Reshaping a nanobody against a tRNA methyltransferase

The starting design was a 116-residue nanobody that lay across helices, strands and loops of a tRNA (guanine-N(1)-)-methyltransferase from the Terrabacteria group, touching it with all three CDRs and part of its framework. All structures and binding outcomes here were computed, not measured. Residues are numbered sequentially along each chain, without an antibody numbering scheme.

Target sequence: MILLKFNINKIGKDLILLDILRIITIFPNLFDSFSNIGVVGKAIQSKKVSLSVHDLRNFGVGKHMSVDDTQYGGGPGMVMRPEPFYDTVEFLKKFHNEKPYVILTGPKGNTLNSKKINQLGKKKCIYILCGRYEGVDQRVQDLVVDEEISIGSYILSGGEIPAMVIADSLIRKIPNVLGSSESTLNETFSENILGKKKEPVYTKPRIFKGLAVPEVLLEGNHKKIDDWRKKMRK

Starting nanobody: QVQLVESGGGLVQPRGSLRLSCAASGFPFGFFSMSWYRQAPGKEREMVSTIGGPSGYTNYSDSVKGRFTISRDNAKNTVYLHMNSLKPEDTAVYYCNARLSKDGPWGQGTQVTVSS

The predicted pose of the binder on its target:
Amino acid sequence: MILLKFNINKIGKDLILLDILRIITIFPNLFDSFSNIGVVGKAIQSKKVSLSVHDLRNFGVGKHMSVDDTQYGGGPGMVMRPEPFYDTVEFLKKFHNEKPYVILTGPKGNTLNSKKINQLGKKKCIYILCGRYEGVDQRVQDLVVDEEISIGSYILSGGEIPAMVIADSLIRKIPNVLGSSESTLNETFSENILGKKKEPVYTKPRIFKGLAVPEVLLEGNHKKIDDWRKKMRK
Amino acid sequence: QVQLVESGGGLVQPRGSLRLSCAASGFPFGFFSMSWYRQAPGKEREMVSTIGGPSGYTNYSDSVKGRFTISRDNAKNTVYLHMNSLKPEDTAVYYCNARLSKDGPWGQGTQVTVSS
């Protein structure tokens, strides 16, 4: 029996079990607005998820607390050292019982999609490692990372934006985070519409720049509206 | 063990001021965001203010903006809430919270009562 008054039900009816989400980055300030505004901020404030952002430089190497160095074998730019990531993950593990699922954001990773988000949502604890420079020492992947995830076939300046994409897409699927659970039922790529793109939507005004709202949406015939929507999904 | 101990509550007249403190132990205080929540009789617990760990970024609910100030002292593992221009609507038990997990940890709370 799970008592509603304790609100300790960790098994959601919508298959999202996520409790702990930690982001590890050299730019923690990038996440200040992200964690405090909109749907994500509301979810955190109402304790639907615990998001924390951690400064990788707290475990930097040497007197300068370095997180990067030149490549062995030569090559352009700097590569992130393995010690800061390893040490940060091992340290943070001490403060919860759940085994973290550790993600590295990077272009070589498995592409994020709605199916991947549902799979990740079943993890109770996720750590996201944000890469910078020319990449992260391979031994971080060998020793620490469970999965590398890409948000698409393009290169970004760092893994922080991909981390926001992963976090946002997970958090918006948590029950009672959005105003209506029905708002996710027919969203683009959902199973409810067989993975198709959502139908076109219209709002006021009825005519904009000579383009009118389709008459079927204005006539009030629910069956015709539903038929039109099914037809327009791609 | 993680412990959060609130103090500084009390009975105060309208337009008065109070400073709440929350002493924290058992976790790396400076790594985590700290929040104040409050719960009035018959109501759900609501966020009052949050202060970030690394950045010190602060956020306030609309009902307390301009009247309350959150701060932290990482050397003392303590978070504070300075409450000014208090109103009867601010009467509640005030709790501090660390972002270790969604279910906690919570302190035991400190009562703030603003007389009408």

In CDR1, Pro28 and Phe31 rested on an aromatic patch formed by the target's Phe59, Phe91 and Phe95, while binder Phe32 lay against target Arg22, Ser52 and His54. CDR2 met the helical residues Pro28, Asp32 and Asn36 of the target. CDR3 made backbone hydrogen bonds to target Asp19, Arg22, Lys47 and Ser50, and the binder's Tyr37, Asn97 and Trp106 gathered around that lysine.

Relative to the starting design, the first incumbent, P28I/S101T/K102R made the nanobody a far poorer predicted binder. Binder Pro28 had touched target Phe91 and Phe95, and the other two positions had supplied backbone hydrogen bonds. The candidate could not be placed reliably, so its contacts could not show which substitution was responsible.

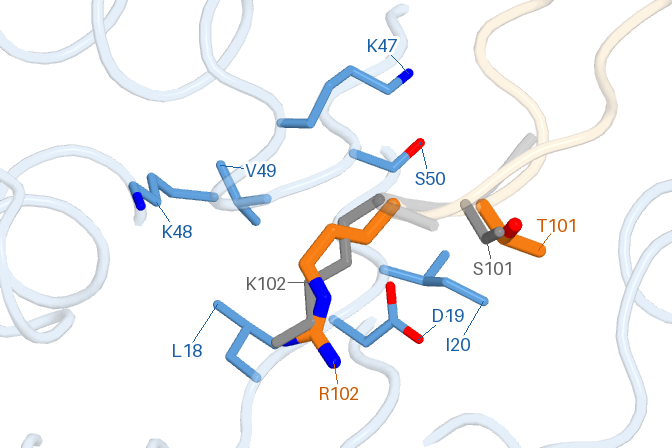
K102R and S101T are shown near target Asp19, Ile20 and Lys47 to Ser50, with old side chains gray, new ones orange and target residues blue. Each close-up shows one of several predicted models, with close polar atoms joined by dashes; the text follows the consensus of the predictions, so the two can differ.

S55E/Y57R was expected to weaken binding greatly. Binder Ser55 had hydrogen-bonded to target Asp32, and glutamate put a negative charge beside that carboxylate instead. The new Arg57 formed a salt bridge with the same aspartate but lacked the tyrosine's contact with target Asn36, and binder Pro54 left target Pro28. Repulsion and lost packing plausibly outweighed the salt bridge.

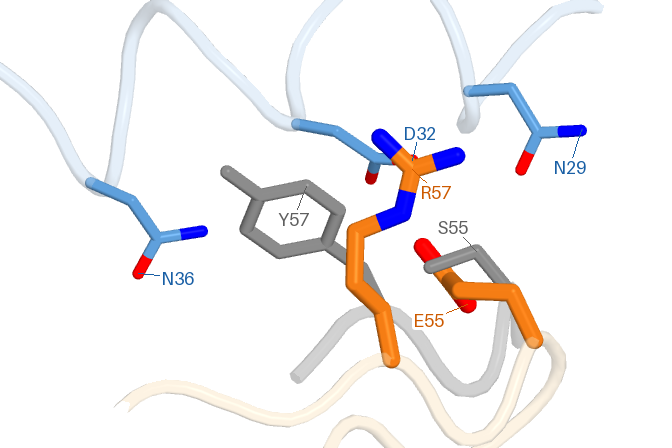
Y57R and S55E are shown with target Asn29, Asp32 and Asn36.

With K102R/D103T in place, predicted binding stayed about level. Binder Arg102 kept the lysine's contacts and also reached target Lys47. Threonine at 103 removed a negative charge near target Asp19 but made no lasting contact of its own. Although both changes looked chemically sensible, the starting design remained the incumbent.

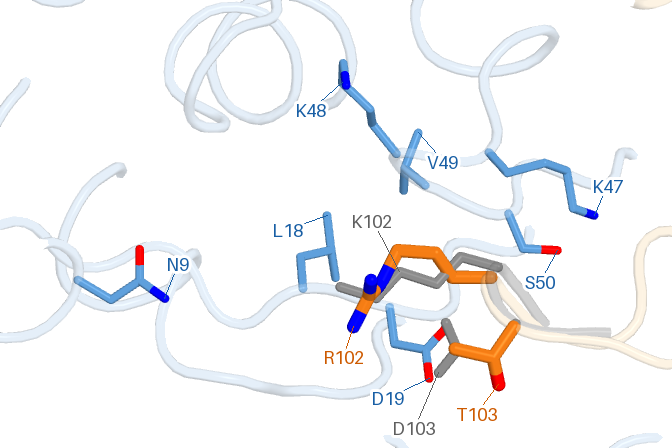
K102R and D103T appear beside target Asp19 and Lys47 to Ser50.

P28I/F32Y/K102R appeared to impair modelled binding severely. It altered two CDR1 packing residues at once, and no dependable pose emerged. Since K102R had been tolerated in the preceding candidate, suspicion fell on CDR1.

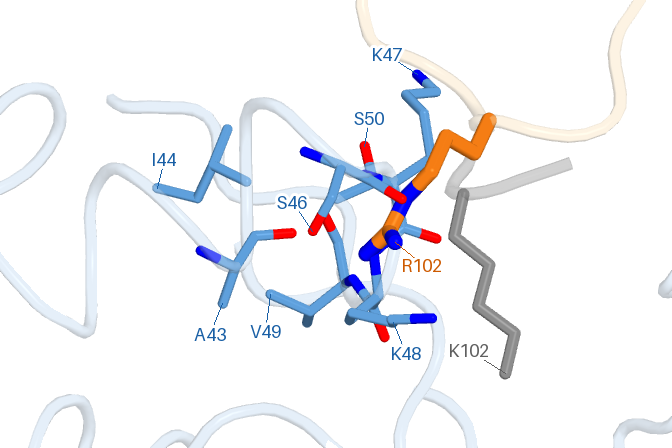
K102R is overlaid on the earlier design's pose, near target Ile44 and Lys47 to Ser50.

P28A/N59E/L100I sharply weakened predicted binding. In the incumbent, binder Pro28 met the aromatic patch, Asn59 touched target Asn36, and the Leu100 backbone bonded to target Arg22. The candidate's placement was too uncertain to explain the loss, though replacing the CDR1 proline had again accompanied a steep fall.

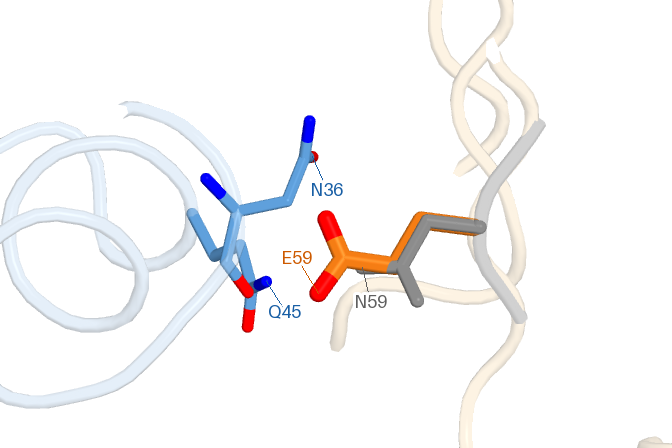
N59E is overlaid on the earlier design's pose, with target Asn36 and Gln45.

Carrying S33P/L100I/K102R, the binder formed a predicted interaction stronger than the incumbent's. Its Ile100 kept the backbone bond to target Arg22 and added packing against target Phe95, a suitable partner for a branched hydrocarbon. Binder Arg102 again reached target Lys47, and Pro33 grazed target Ser52, where the original serine had made no stable contact.

Elsewhere, binder Arg99 gained packing on target Ser50, and Asp103 no longer sat close to target Asp19. In exchange, binder Phe32 lost target Ser52, and Ser101 lost its backbone bond to target Lys47. The added packing may have helped, but no substitution could be credited alone. All three passed into the new incumbent.

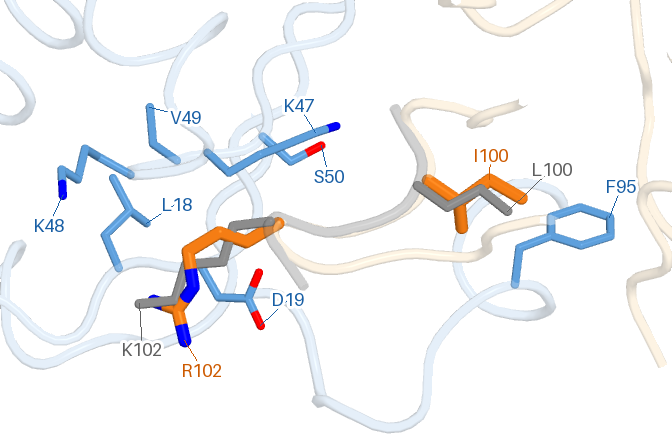
K102R and L100I are shown with target Asp19, Lys47 to Ser50 and Phe95.

Relative to that incumbent, S101V/D103L made the nanobody a much poorer predicted binder. Binder Ser101 had rested against target Ile20 and Asp103 had brushed target Lys47, but neither hydrophobic replacement found a steady partner. Binder Arg102 also lost its backbone bond to target Asp19, and Arg99 its packing on target Ser50, suggesting that the loop had shifted.

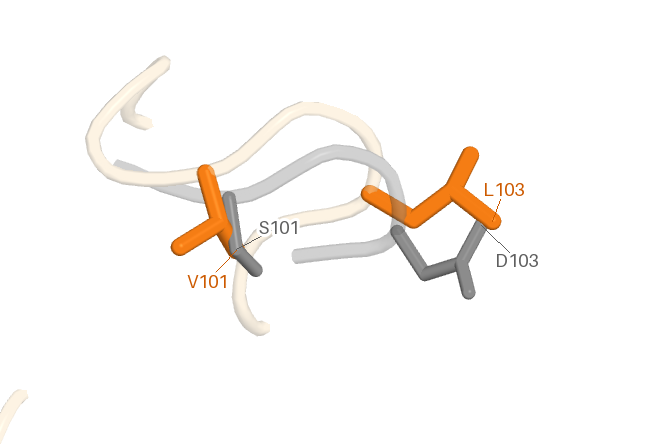
S101V and D103L are shown with the old binder overlaid on the new pose and no target residue near enough to draw.

F32Y/R102F was expected to weaken binding drastically. Binder Phe32 had lain against target Arg22 and His54, and Arg102 along target Asp19 and Lys47 to Val49. An aromatic ring may suit those charged loops poorly, or the added hydroxyl at 32 may not fit. Without a trustworthy pose, neither idea could be checked.

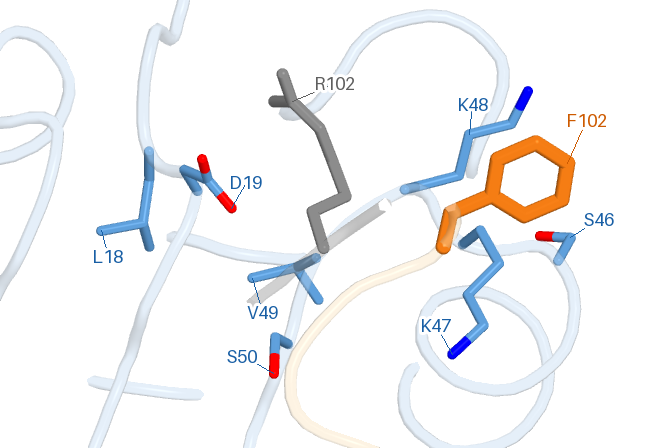
R102F is overlaid on the earlier design's pose, beside target Asp19 and Lys47 to Ser50.

With S55T/I100L in place, computed binding rose. Binder Thr55 preserved the hydrogen bond to target Asp32 and added packing against that residue and target Pro28 and Asn29. Returning to leucine at 100 kept the backbone bond but gave up target Phe95. The contacts pointed to threonine, which retains serine's hydroxyl and adds a methyl group, although it was not tested alone. This candidate became the incumbent.

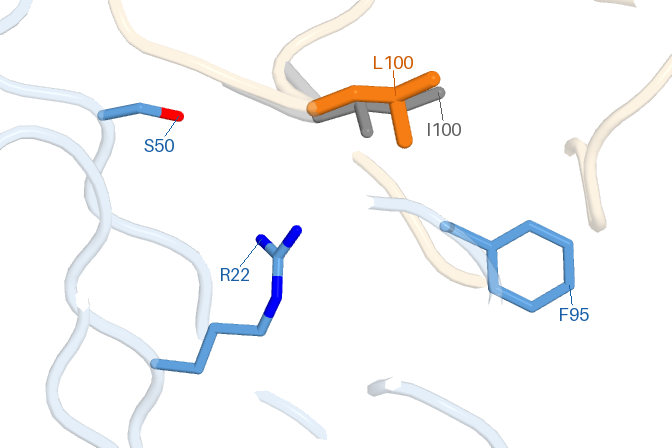
I100L appears with target Arg22, Ser50 and Phe95.

P28I/P54A/S101G/G104Q appeared to impair predicted binding heavily. Binder Ile28 touched target Phe91 but missed Phe95, whereas Ala54 maintained the contact with target Pro28. In CDR3, Gly101 traded packing on target Ile20 for a backbone bond to target Ser50, and position 104 still had no steady partner. The binder also lost the Leu100 bond to target Arg22 and the packing of Tyr37 and Arg99 on target Gln45 and Ser50, respectively. Every substitution added or removed a proline or glycine, so altered backbone preferences may explain how widely the losses spread.

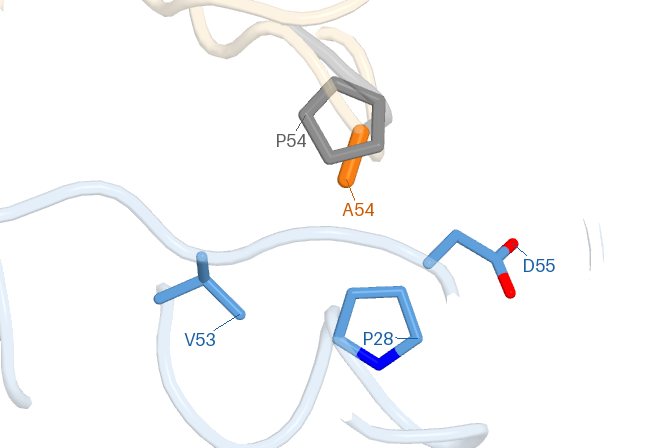
P54A is shown with target Pro28, Val53 and Asp55.

F32Y/Y57D/R99Q/L100W greatly weakened computed binding, leaving no credible pose. Binder Tyr57 had lain against target Asp32, so aspartate there risked repulsion. Arg99 had bonded to the backbone of target Leu51, and tryptophan demanded more room than Leu100. Any of these changes, or the recurring F32Y, could have contributed.

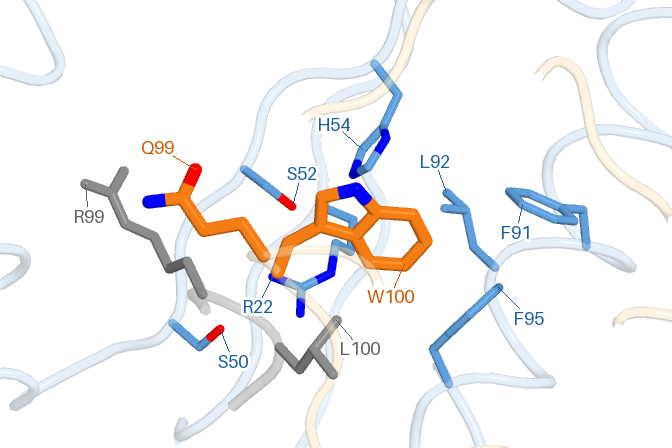
L100W and R99Q appear near target Arg22, Ser50, His54, Phe91 and Phe95.

Carrying P28I/R102Y, the binder formed a predicted interaction far weaker than the incumbent's. By now, binder Arg102 also hydrogen-bonded to the backbone of target Leu18, so both substitutions removed well-engaged residues. No reliable placement was found, and their effects could not be separated.

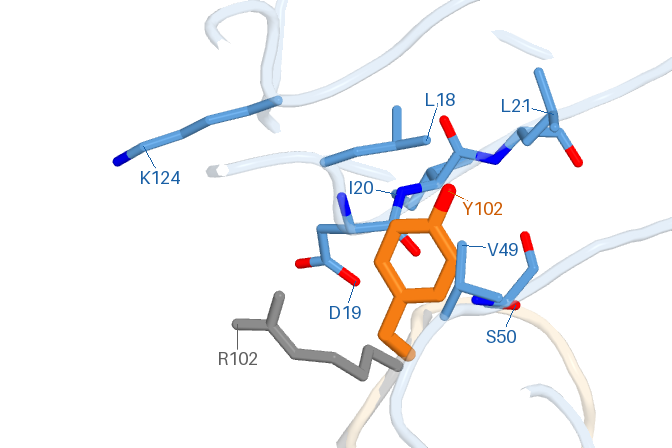
R102Y is overlaid on the earlier design's pose, near target Leu18, Asp19, Ile20 and Val49.

Relative to the incumbent, P28Y/F32L made the nanobody a poorer predicted binder. Its Tyr28 found no lasting hold on the aromatic patch, and Leu32 only skimmed target Arg22 and His54, perhaps for want of a flat ring. Binder Phe31 exchanged target Asn58 and Phe59 for His54, Leu92 and Phe95, while Arg102 lost target Lys47. The rearrangement apparently did not replace the packing that was lost.

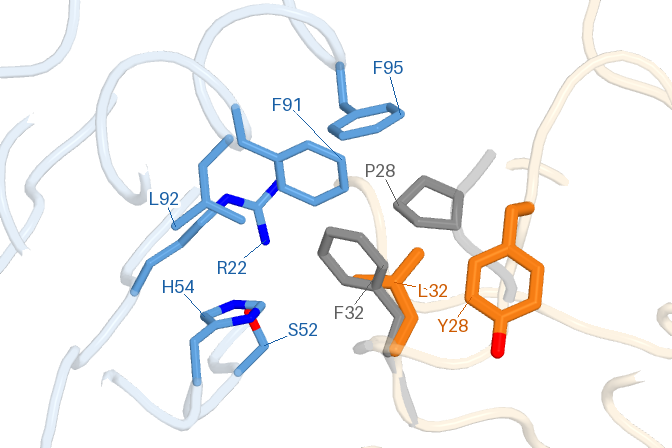
F32L and P28Y are shown with target Arg22, His54, Phe91, Leu92 and Phe95.

P54A/R99E/L100I/S101T was expected to improve binding. Binder Arg99 had touched target Ile44, Ser50 and Leu51; glutamate instead formed a salt bridge with target Lys47 and a hydrogen bond to Ser50, plausibly a better match for this lysine-bearing loop. Binder Ile100 regained target Phe95, which Phe32 now touched too. Ala54 and Thr101 preserved the contacts with target Pro28 and Ile20, respectively, though binder Arg102 lost its bond to target Leu18. The gain belonged to the four substitutions together, and all were kept.

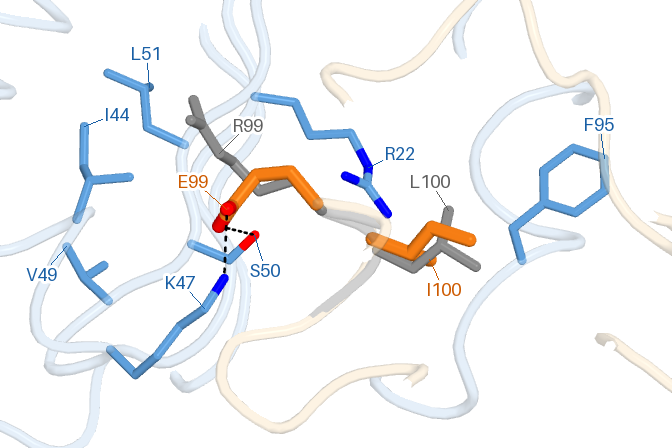
R99E and L100I appear with target Arg22, Ile44, Lys47, Ser50, Leu51 and Phe95.

That candidate was the best overall. It differed from the start by S33P/P54A/S55T/R99E/L100I/S101T/K102R, had a confidently modelled interface, and was predicted to bind far better.

Final nanobody: QVQLVESGGGLVQPRGSLRLSCAASGFPFGFFPMSWYRQAPGKEREMVSTIGGATGYTNYSDSVKGRFTISRDNAKNTVYLHMNSLKPEDTAVYYCNAEITRDGPWGQGTQVTVSS

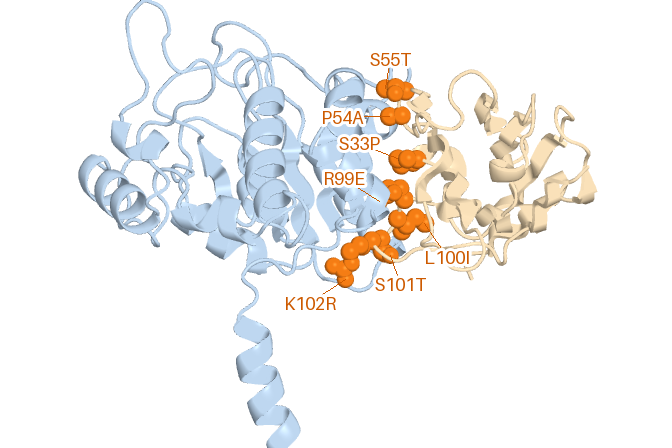
The final complex is shown with the target pale blue, the binder pale orange and side chains that differ from the start as orange spheres.

Against this target, the predictions favored covering the aromatic patch with binder Pro28, Phe31, Phe32 and Ile100. In CDR2, they favored a small hydroxyl-bearing residue at 55 facing target Asp32, with threonine in the best design and Tyr57 alongside. Around target Lys47, the best design kept Tyr37, Asn97 and Trp106 and added an acid at 99. It also had a small polar residue at 101 and a long basic one at 102, and preserved the CDR3 backbone bonds to target Asp19 and Arg22.

The predictions disfavored every candidate that replaced binder Pro28 or Phe32, put an acid at 55 or 57 near target Asp32, placed an aromatic ring at 102, or made 101 and 103 hydrophobic together. Because substitutions always came in groups, these preferences remain inferences, best supported where the same pattern recurred.